An arginine sits in the middle of the helical surface targeted here, on a glutamyl-tRNA amidotransferase from the Patescibacteria group. Its side chain offers a positive charge, hydrogen-bond donors and a long stem to pack against, and around it lie methionines, leucines and lysines.

The target sequence: MTLKDQLMADMKQALKAGEKTRLSSIRLAISQVKNVEIDSGELDDAGVQQVLAKMVKQLKDALTEFQRAGRRDIVSAEQEKIKVLEEYLPDQLSDQELDRVVDEVIANSNQPRMGQVIGQVMAQAAGRADGAKVARLVKAKLG

The starting binder, a 94-residue minibinder: MSEEEDEEEIDEEFLEEIFEERVEKLTKLVKNAKDEKEKRVRKYLLRQFKDWKEDFEFAQEMAKDDPDDEIRKQLKKWAKELIKKLQEVKKESR

Predicted complex (target, then binder):
Amino acid sequence: MTLKDQLMADMKQALKAGEKTRLSSIRLAISQVKNVEIDSGELDDAGVQQVLAKMVKQLKDALTEFQRAGRRDIVSAEQEKIKVLEEYLPDQLSDQELDRVVDEVIANSNQPRMGQVIGQVMAQAAGRADGAKVARLVKAKLG
Amino acid sequence: MSEEEDEEEIDEEFLEEIFEERVEKLTKLVKNAKDEKEKRVRKYLLRQFKDWKEDFEFAQEMAKDDPDDEIRKQLKKWAKELIKKLQEVKKESR
Repeated sequence: MTLKDQLMADMKQALKAGEKTRLSSIRLAISQVKNVEIDSGELDDAGVQQVLAKMVKQLKDALTEFQRAGRRDIVSAEQEKIKVLEEYLPDQLSDQELDRVVDEVIANSNQPRMGQVIGQVMAQAAGRADGAKVARLVKAKLG
Repeated sequence: MSEEEDEEEIDEEFLEEIFEERVEKLTKLVKNAKDEKEKRVRKYLLRQFKDWKEDFEFAQEMAKDDPDDEIRKQLKKWAKELIKKLQEVKKESR
């Protein structure tokens, strides 16, 4: 069963249960996946997760504006949507875990270069690490 | 079975008119915002209402293709709640 199949089934279940926020979050996710597929062709599970991770990042970035505006009701509603989407994402690597991955990639590289190390780290992280964070960490270590 | 309410029909045309009216009113509220902070909040609310409308429309399509009575039951309940809320707002907007 693909992740797209799971999203659709979960959307039907949320509708049956009357869980409107969960339904809305999953529908928006499916809609965004379909939008990306228009240009990219059918996405596998990893591609779907990348779409969901981008959505979560965009929602989190927008939260700071509403926190500054003092709109706790909006912040709370958006956090609920984020929580639903995060159910479909793997746990993100902690800073300590990412540091170990970067060290291992560097140690196993014959002549470590920044672009190659970043690429290998991102491949091993499989969407569980922010690319900008990885790039900063690799730069600091290679120096 | 007698689990369905005797009024199975949702007046889809009436509901669509209410959605369109609400979108129009919220759009005017965005234009009439007094500053950028209020405008951003009103834009967010407009986007949420449009998302809610799209969610409802998607649920309607799902109900047509799925024989599960529970989906139709929830959709009817949702439509009734929406109509009641919009009628209450009209009474209180005087």

That arginine is the target's R27. The binder lays its second helix across it, while its third helix rests on the target's L15 and K16. Every structure here is a model, and every call on whether an edit helps or hurts binding comes from computation, not measurement. Each variant is built on the current lead, which at first is the starting binder.

## Variant 1: Y44L/D51L

The binder's Y44 packs against the target's F66, I74 and E78 and hydrogen-bonds to E78, while binder D51 rests on target L28. Swapping both for leucine is predicted to reduce affinity.

L44 keeps only target F66, and L51 just grazes its surroundings. Leucine is shorter than tyrosine and has no hydroxyl, so it probably cannot span this patch. The starting binder remains the lead.

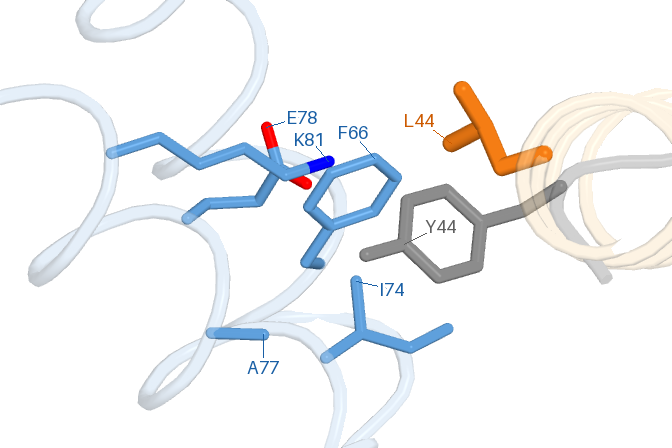
Y44L beside target F66, I74 and E78, with the old side chain gray, the new one orange and target residues blue. These views use one predicted model apiece and draw its polar contacts as dashes; only those that persist from model to model count as bonds in the text.

## Variant 2: Y44L/D51E/E70R

The same tyrosine and aspartate change, along with binder E70, which leans on target K16. Predicted binding trails that of the current lead.

The pose shifts, and binder E51 finds a salt bridge with target K81. But L44 again misses target I74 and E78, and R70 hardly reaches K16, plausibly because both are positive. The edits are dropped.

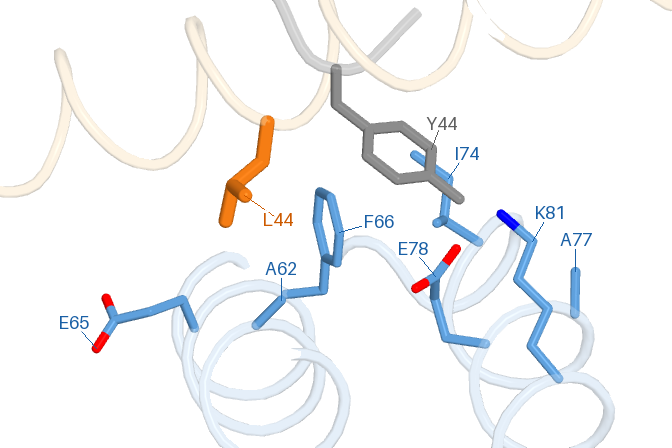
Y44L with target A62, F66, I74 and E78.

## Variant 3: D51E/D55N/A59Q

Binder D51 touches target L28, and A59 touches target L15. Between them, D55 hydrogen-bonds to target S24 and forms a salt bridge with R27. The result is a large predicted loss of affinity.

The model cannot place this binder with confidence, so there are no contacts to interpret. Glutamine may be too long and polar for the spot beside L15, but that is a guess.

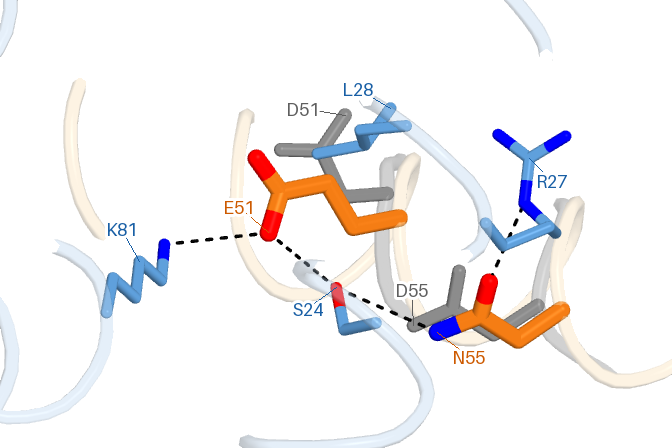
D55N and D51E near target S24, R27, L28 and K81.

## Variant 4: Y44E/A59V/E70Q

These edits replace the binder's tyrosine on the target's F66 patch, its alanine on L15 and its glutamate on K16. The modelled interface is much worse than the lead's.

Binder V59 moves onto target L23 and Q70 stays on K16, but E44 holds no lasting contact, and binder Q48 loses its hydrogen bond to target K81. An acid seems a poor match for a greasy patch bordered by the target's own E78.

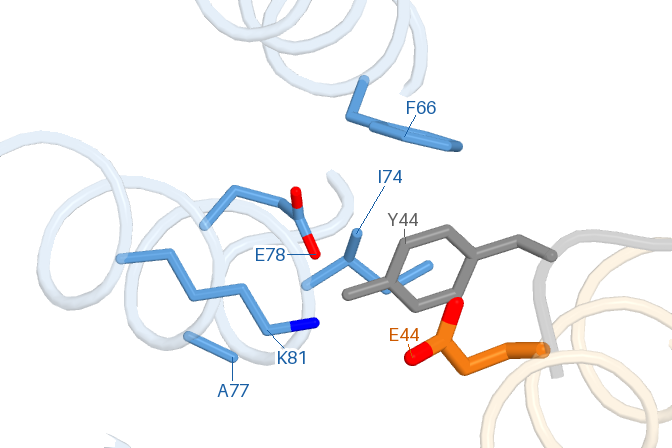
Y44E with target F66, I74, E78 and K81.

## Variant 5: V41W/A59L/Q74T

Binder V41 only brushes target R71 and I74, A59 sits on target L15, and binder Q74 covers target L15 and K16. In binding terms, the variant is predicted to be badly impaired.

Both larger residues add packing: W41 on target R71 and I74, L59 on L15 and L23. Meanwhile, binder T74 and I71 both lose target K16. Weakening the hold on that lysine may outweigh the added bulk. The lead stays as it is.

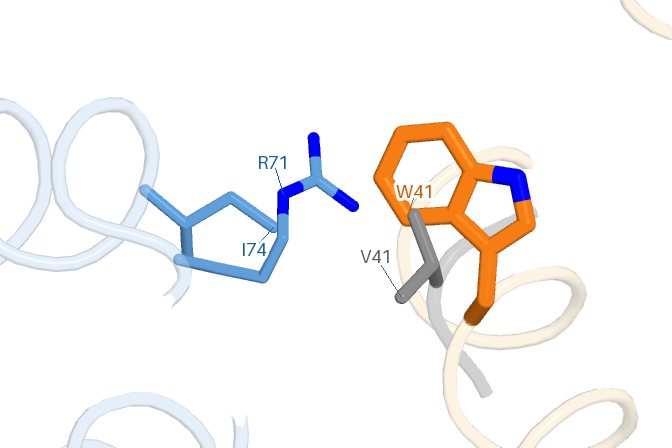
V41W next to target R71 and I74.

## Variant 6: I18M/D55S

Binder I18 has no regular contact with the target, whereas D55 engages target S24 and pairs its charge with R27. These substitutions are predicted to enhance affinity.

S55 trades the salt bridge for a hydrogen bond to R27 and packs on target L23. Binder W52 now reaches target K20, and E70 forms a salt bridge with K16. A smaller side chain may let the helix settle more comfortably, though M18, still away from the interface, could contribute. This variant becomes the lead.

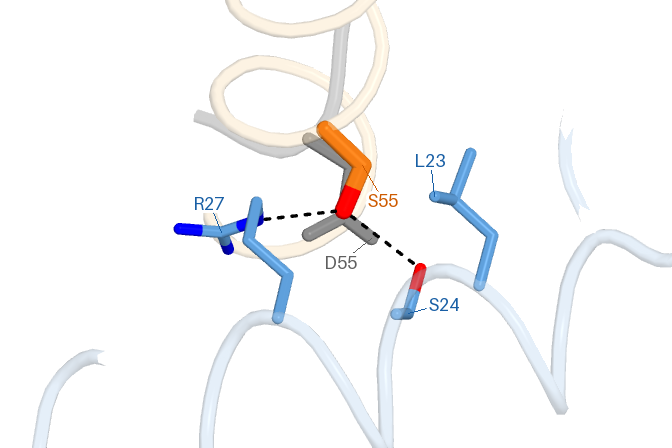
D55S among target L23, S24 and R27.

## Variant 7: I10E/D51N/A59V

Binder I10 lies away from the target. D51 packs on target L28 and shares a backbone hydrogen bond with R27, and A59 touches target L15. Predicted binding surpasses that of the current lead.

N51 keeps the backbone bond and adds a further hydrogen bond to R27. V59 packs on target L23, binder S55 nestles against S24 and R27, and binder F58 reaches target M8. A closer fit around the arginine is the likely reason, although no edit is tested alone. All three carry forward.

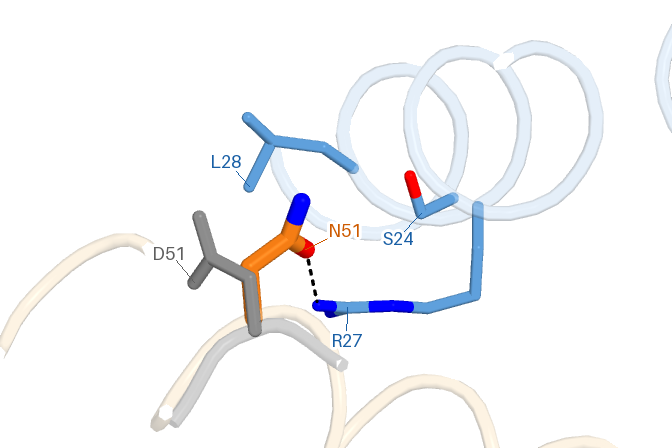
D51N with target S24, R27 and L28.

## Variant 8: Q48M/E70G/I71T

Binder Q48 hydrogen-bonds to target K81, E70 rests on K16, and binder I71 packs against target K12, L15 and K16. Predicted affinity falls steeply.

No reliable pose emerges. Methionine cannot replace glutamine's hydrogen bonding, glycine tends to loosen a helix, and threonine offers less nonpolar surface than isoleucine, so any of them could be responsible.

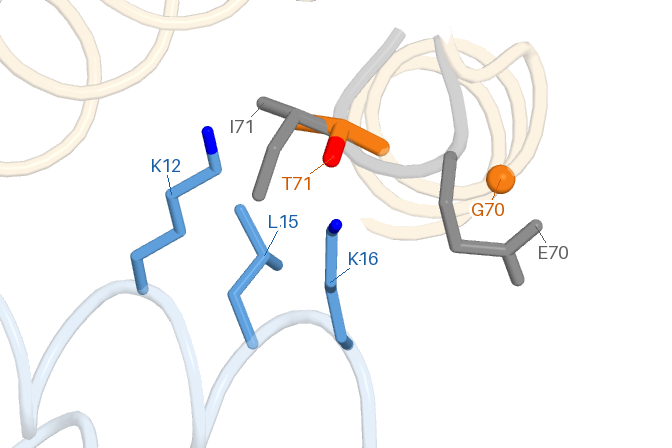
I71T and E70G facing target K12, L15 and K16.

## Variant 9: E54K/E70A

Two binder glutamates change: E54, which forms a salt bridge with target R27, and E70, which packs on target K16. The computed interface is far poorer than the lead's.

K54 scarcely touches R27, and A70 leaves the interface. Binder N51 and S55 also lose some of their hold on the arginine. Setting a positive charge beside R27 probably unsettles the whole cluster.

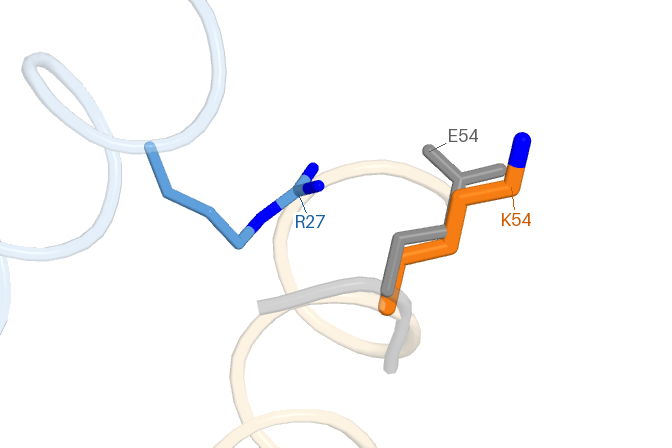
E54K beside target R27.

## Variant 10: N51Q/M62V/L82I

Binder N51 hydrogen-bonds to target R27, binder M62 lies across target M11 and K12, and L82 makes no steady contact. Binding is expected to suffer heavily.

Q51 packs on target L28 instead of bonding to R27, and binder E54 and S55 lose their polar links to the arginine too. V62 only skims K12. Length seems to matter in both places, with glutamine overshooting and valine falling short.

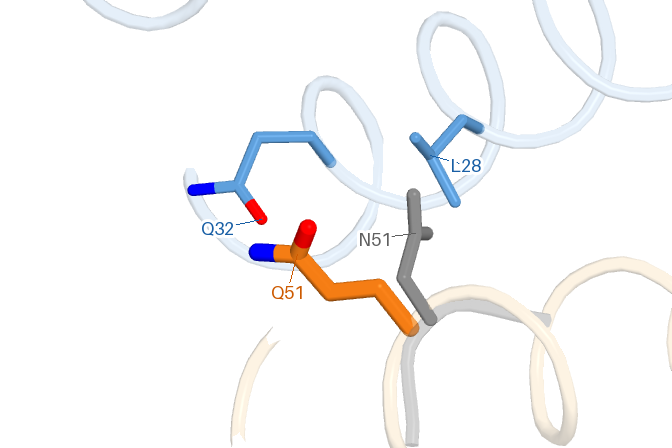
N51Q near target L28 and Q32, with the old binder laid onto the new pose.

## Variant 11: Q48E/W78M

Binder Q48 hydrogen-bonds to target K81, and the binder's W78 packs on target K20 and L23. The substitutions are predicted to reduce affinity sharply.

E48 gains a salt bridge with K81 but also sits near the target's negative E78, which may cancel the benefit. M78 makes only glancing contact with target L15 and K20, suggesting that methionine cannot stand in for the broad tryptophan ring.

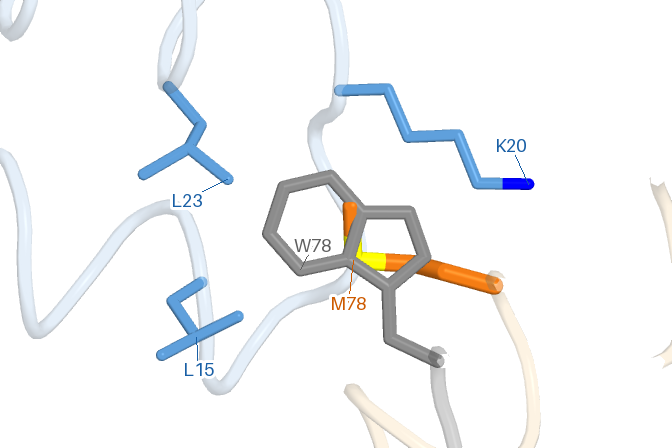
W78M with target L15, K20 and L23.

## Variant 12: R40K/Y44F/D68E

Binder R40 grazes target E65 and F66, Y44 packs beside F66 and hydrogen-bonds to target E78, and D68 forms a salt bridge with target K16. Predicted binding falls far behind the lead's.

F44 keeps the packing and E68 keeps the salt bridge, but the bond to E78 is gone and K40 drifts out of contact. Binder N51 and S55 also loosen on R27. The missing hydroxyl is a suspect, though the contacts do not fully explain so large a drop.

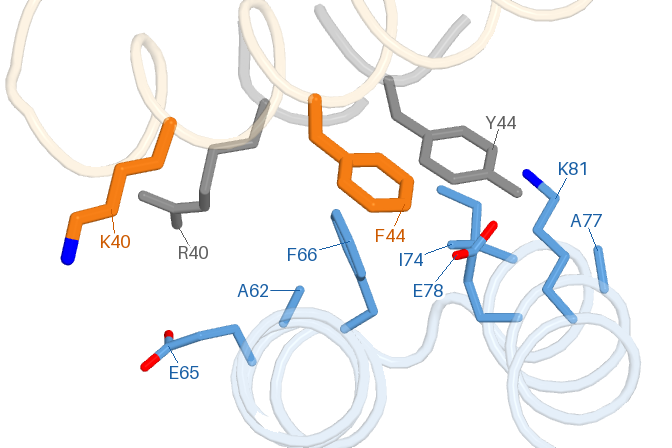
Y44F and R40K near target E65, F66, I74 and E78.

## Variant 13: E54W/S55W/W78Q

Binder E54 and S55 both make polar contacts with target R27, while binder W78 covers target K20 and L23. The prediction is a major loss of affinity.

The complex has no trustworthy pose. Two tryptophans likely crowd the arginine while removing its polar partners, and glutamine gives up the aromatic surface over L23.

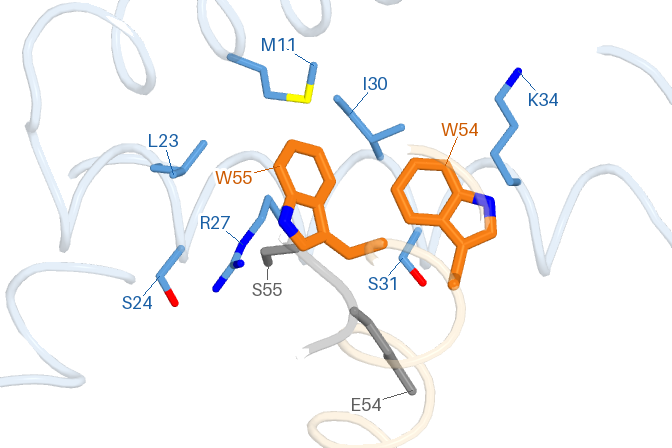
S55W and E54W around target L23, S24, R27 and S31.

## Variant 14: R40E/E70Q/Q74T

Binder R40 lightly touches target E65 and F66. Binder E70 and Q74 both pack on target K16, and Q74 also covers L15. The modelled interface comes out much worse than the lead's.

E40 stays peripheral, Q70 only brushes K16, and T74 keeps L15 alone. As in variant 5, threonine appears too short to reach the lysine.

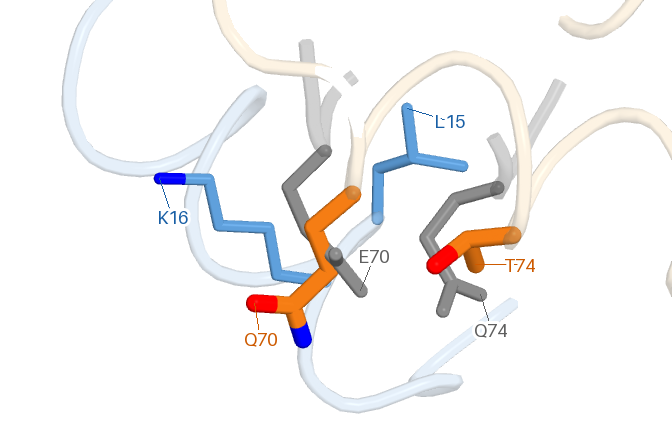
Q74T and E70Q beside target L15 and K16.

## Variant 15: Y44L/D68A

Binder Y44 spans target F66, I74 and E78, and D68 pairs with target K16. Binding is predicted to be severely impaired.

L44 packs on target A62, E65 and F66, abandoning I74 and E78, while A68 loses the salt bridge. Contacts with R27 thin out as well, so weakening both ends of the interface may disturb its middle.

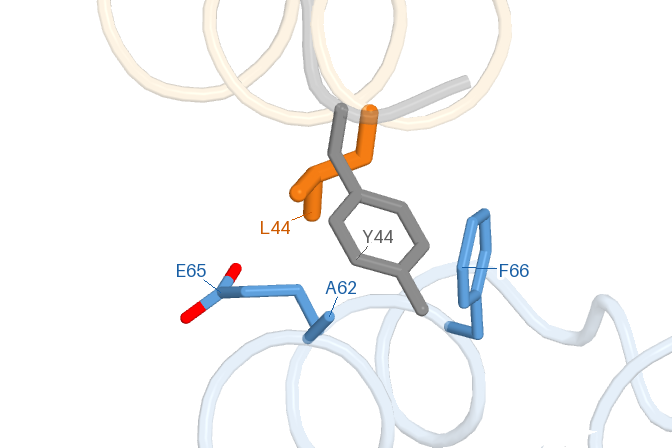
Y44L with target A62, E65 and F66, the old binder laid onto the new pose.

## Variant 16: Y44V/I71D

Binder Y44 sits on the target's F66 patch, and binder I71 lies against target K12, L15 and K16. These substitutions are expected to reduce affinity greatly.

The model finds no convincing arrangement. Valine has little of tyrosine's reach, and aspartate, despite the nearby lysines, would press a charge against the nonpolar L15.

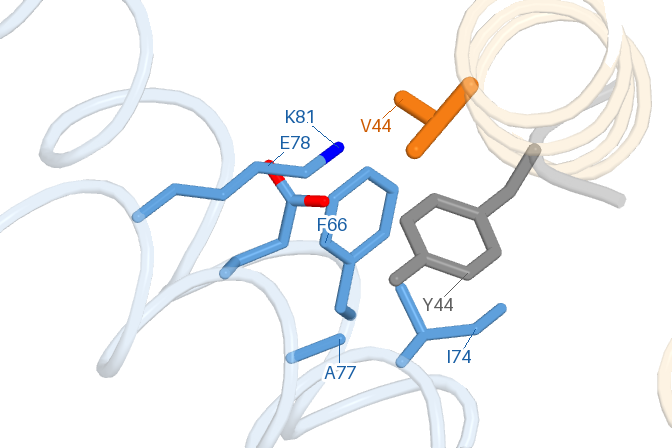
Y44V with target F66, I74 and E78.

## Variant 17: F14K/V41D/W52L

In the current lead, neither F14 nor W52 touches the target consistently, and V41 just skims target F66, R71 and I74. Predicted binding exceeds that of the lead.

D41 forms a salt bridge with target R71, while K14 and L52 stay off the interface. Binder R40 now packs on target F66, though close to R71's like charge. Binder W78 regains target L15, and binder E81 loses its salt bridge with K20. The new pairing with R71 is the most visible explanation, but the other edits may help. This is the new lead.

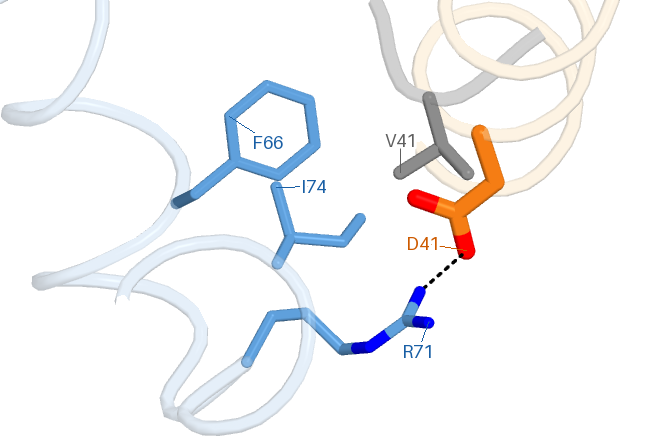
V41D near target F66, R71 and I74.

## Variant 18: Q48H/F58Q

Binder Q48 hydrogen-bonds to target K81, and F58 fits among target M8, M11, R27 and I30. Predicted affinity drops a long way.

H48 makes no stable contact, Q58 retains only R27, and binder N51 loses a hydrogen bond to that arginine. The pocket is largely nonpolar, so a flexible amide is probably a poor substitute for a phenyl ring.

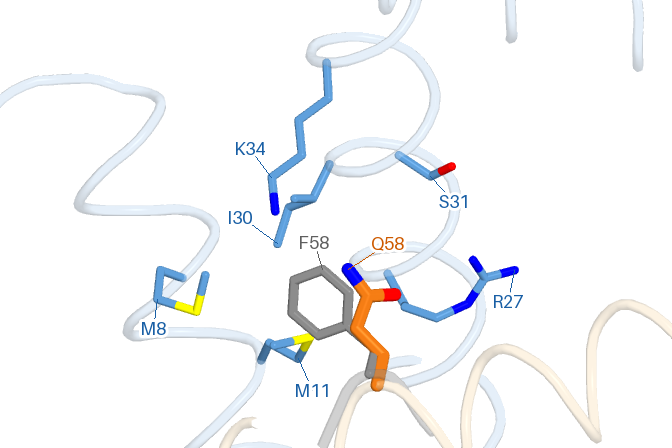
F58Q among target M8, M11, R27 and I30.

## Variant 19: S55N/W78D

Binder S55 hydrogen-bonds to target R27, and binder W78 packs on target L15, K20 and L23. The computed interface is far worse than the lead's.

No dependable pose is found. Aspartate cannot cover the two leucines as tryptophan does, and asparagine may be a tighter squeeze than serine. Neither edit is kept.

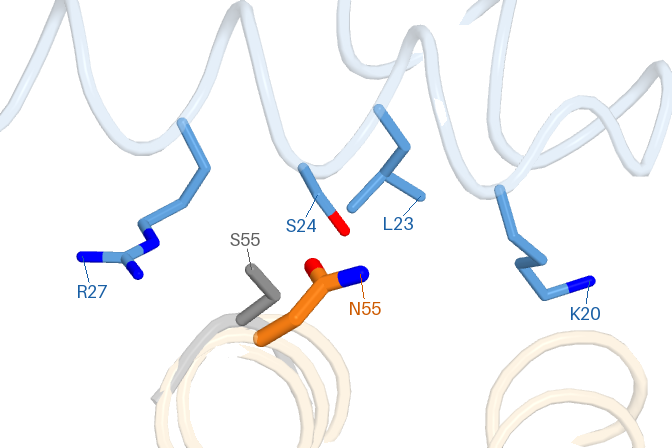
S55N near target K20, L23, S24 and R27, with the variant laid onto the earlier design's pose.

## What this target wants

The best design is variant 17, which carries I10E/F14K/I18M/V41D/D51N/W52L/D55S/A59V. It has a confidently modelled interface and is predicted to bind far better than the starting binder.

Its sequence: MSEEEDEEEEDEEKLEEMFEERVEKLTKLVKNAKDEKEKRDRKYLLRQFKNLKESFEFVQEMAKDDPDDEIRKQLKKWAKELIKKLQEVKKESR

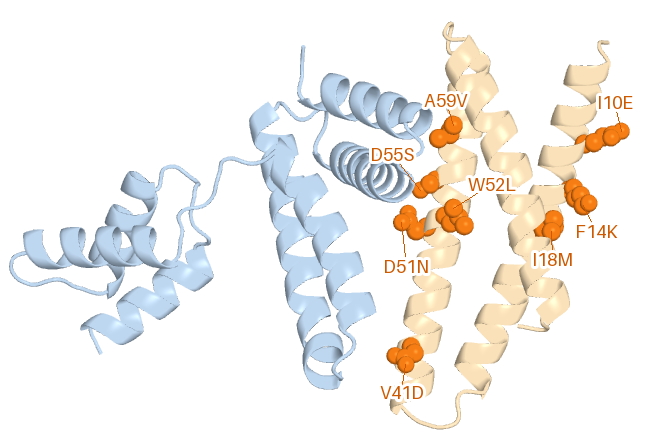
The final complex, with the target pale blue, the binder pale orange and side chains that differ from the start as orange spheres.

Because the edits came in groups, the advice for any single position is an inference. Around target R27, the predictions favor a compact polar set on the binder: asparagine at 51, glutamate at 54 and serine at 55. Next to these they favor nonpolar packing, with F58 in the target's M8/M11/I30 pocket, V59 on L23 and M62 across M11 and K12.

At one end of the interface, the models prefer binder Y44, whose ring covers target F66 and I74 while it hydrogen-bonds to E78. A neutral Q48 suits target K81, and an acid at binder position 41 suits target R71. At the other end, they prefer binder I71, Q74 and W78 over target L15, with acidic D66, D68 and E70 facing target K12 and K16.

The predictions argue against shrinking the binder's aromatics at 44, 58 and 78, placing charge on the target's nonpolar patches, and putting bulk or positive charge beside R27. Even conservative swaps deserve caution, since modelled binding appears to depend on each side chain's reach as well as its chemistry.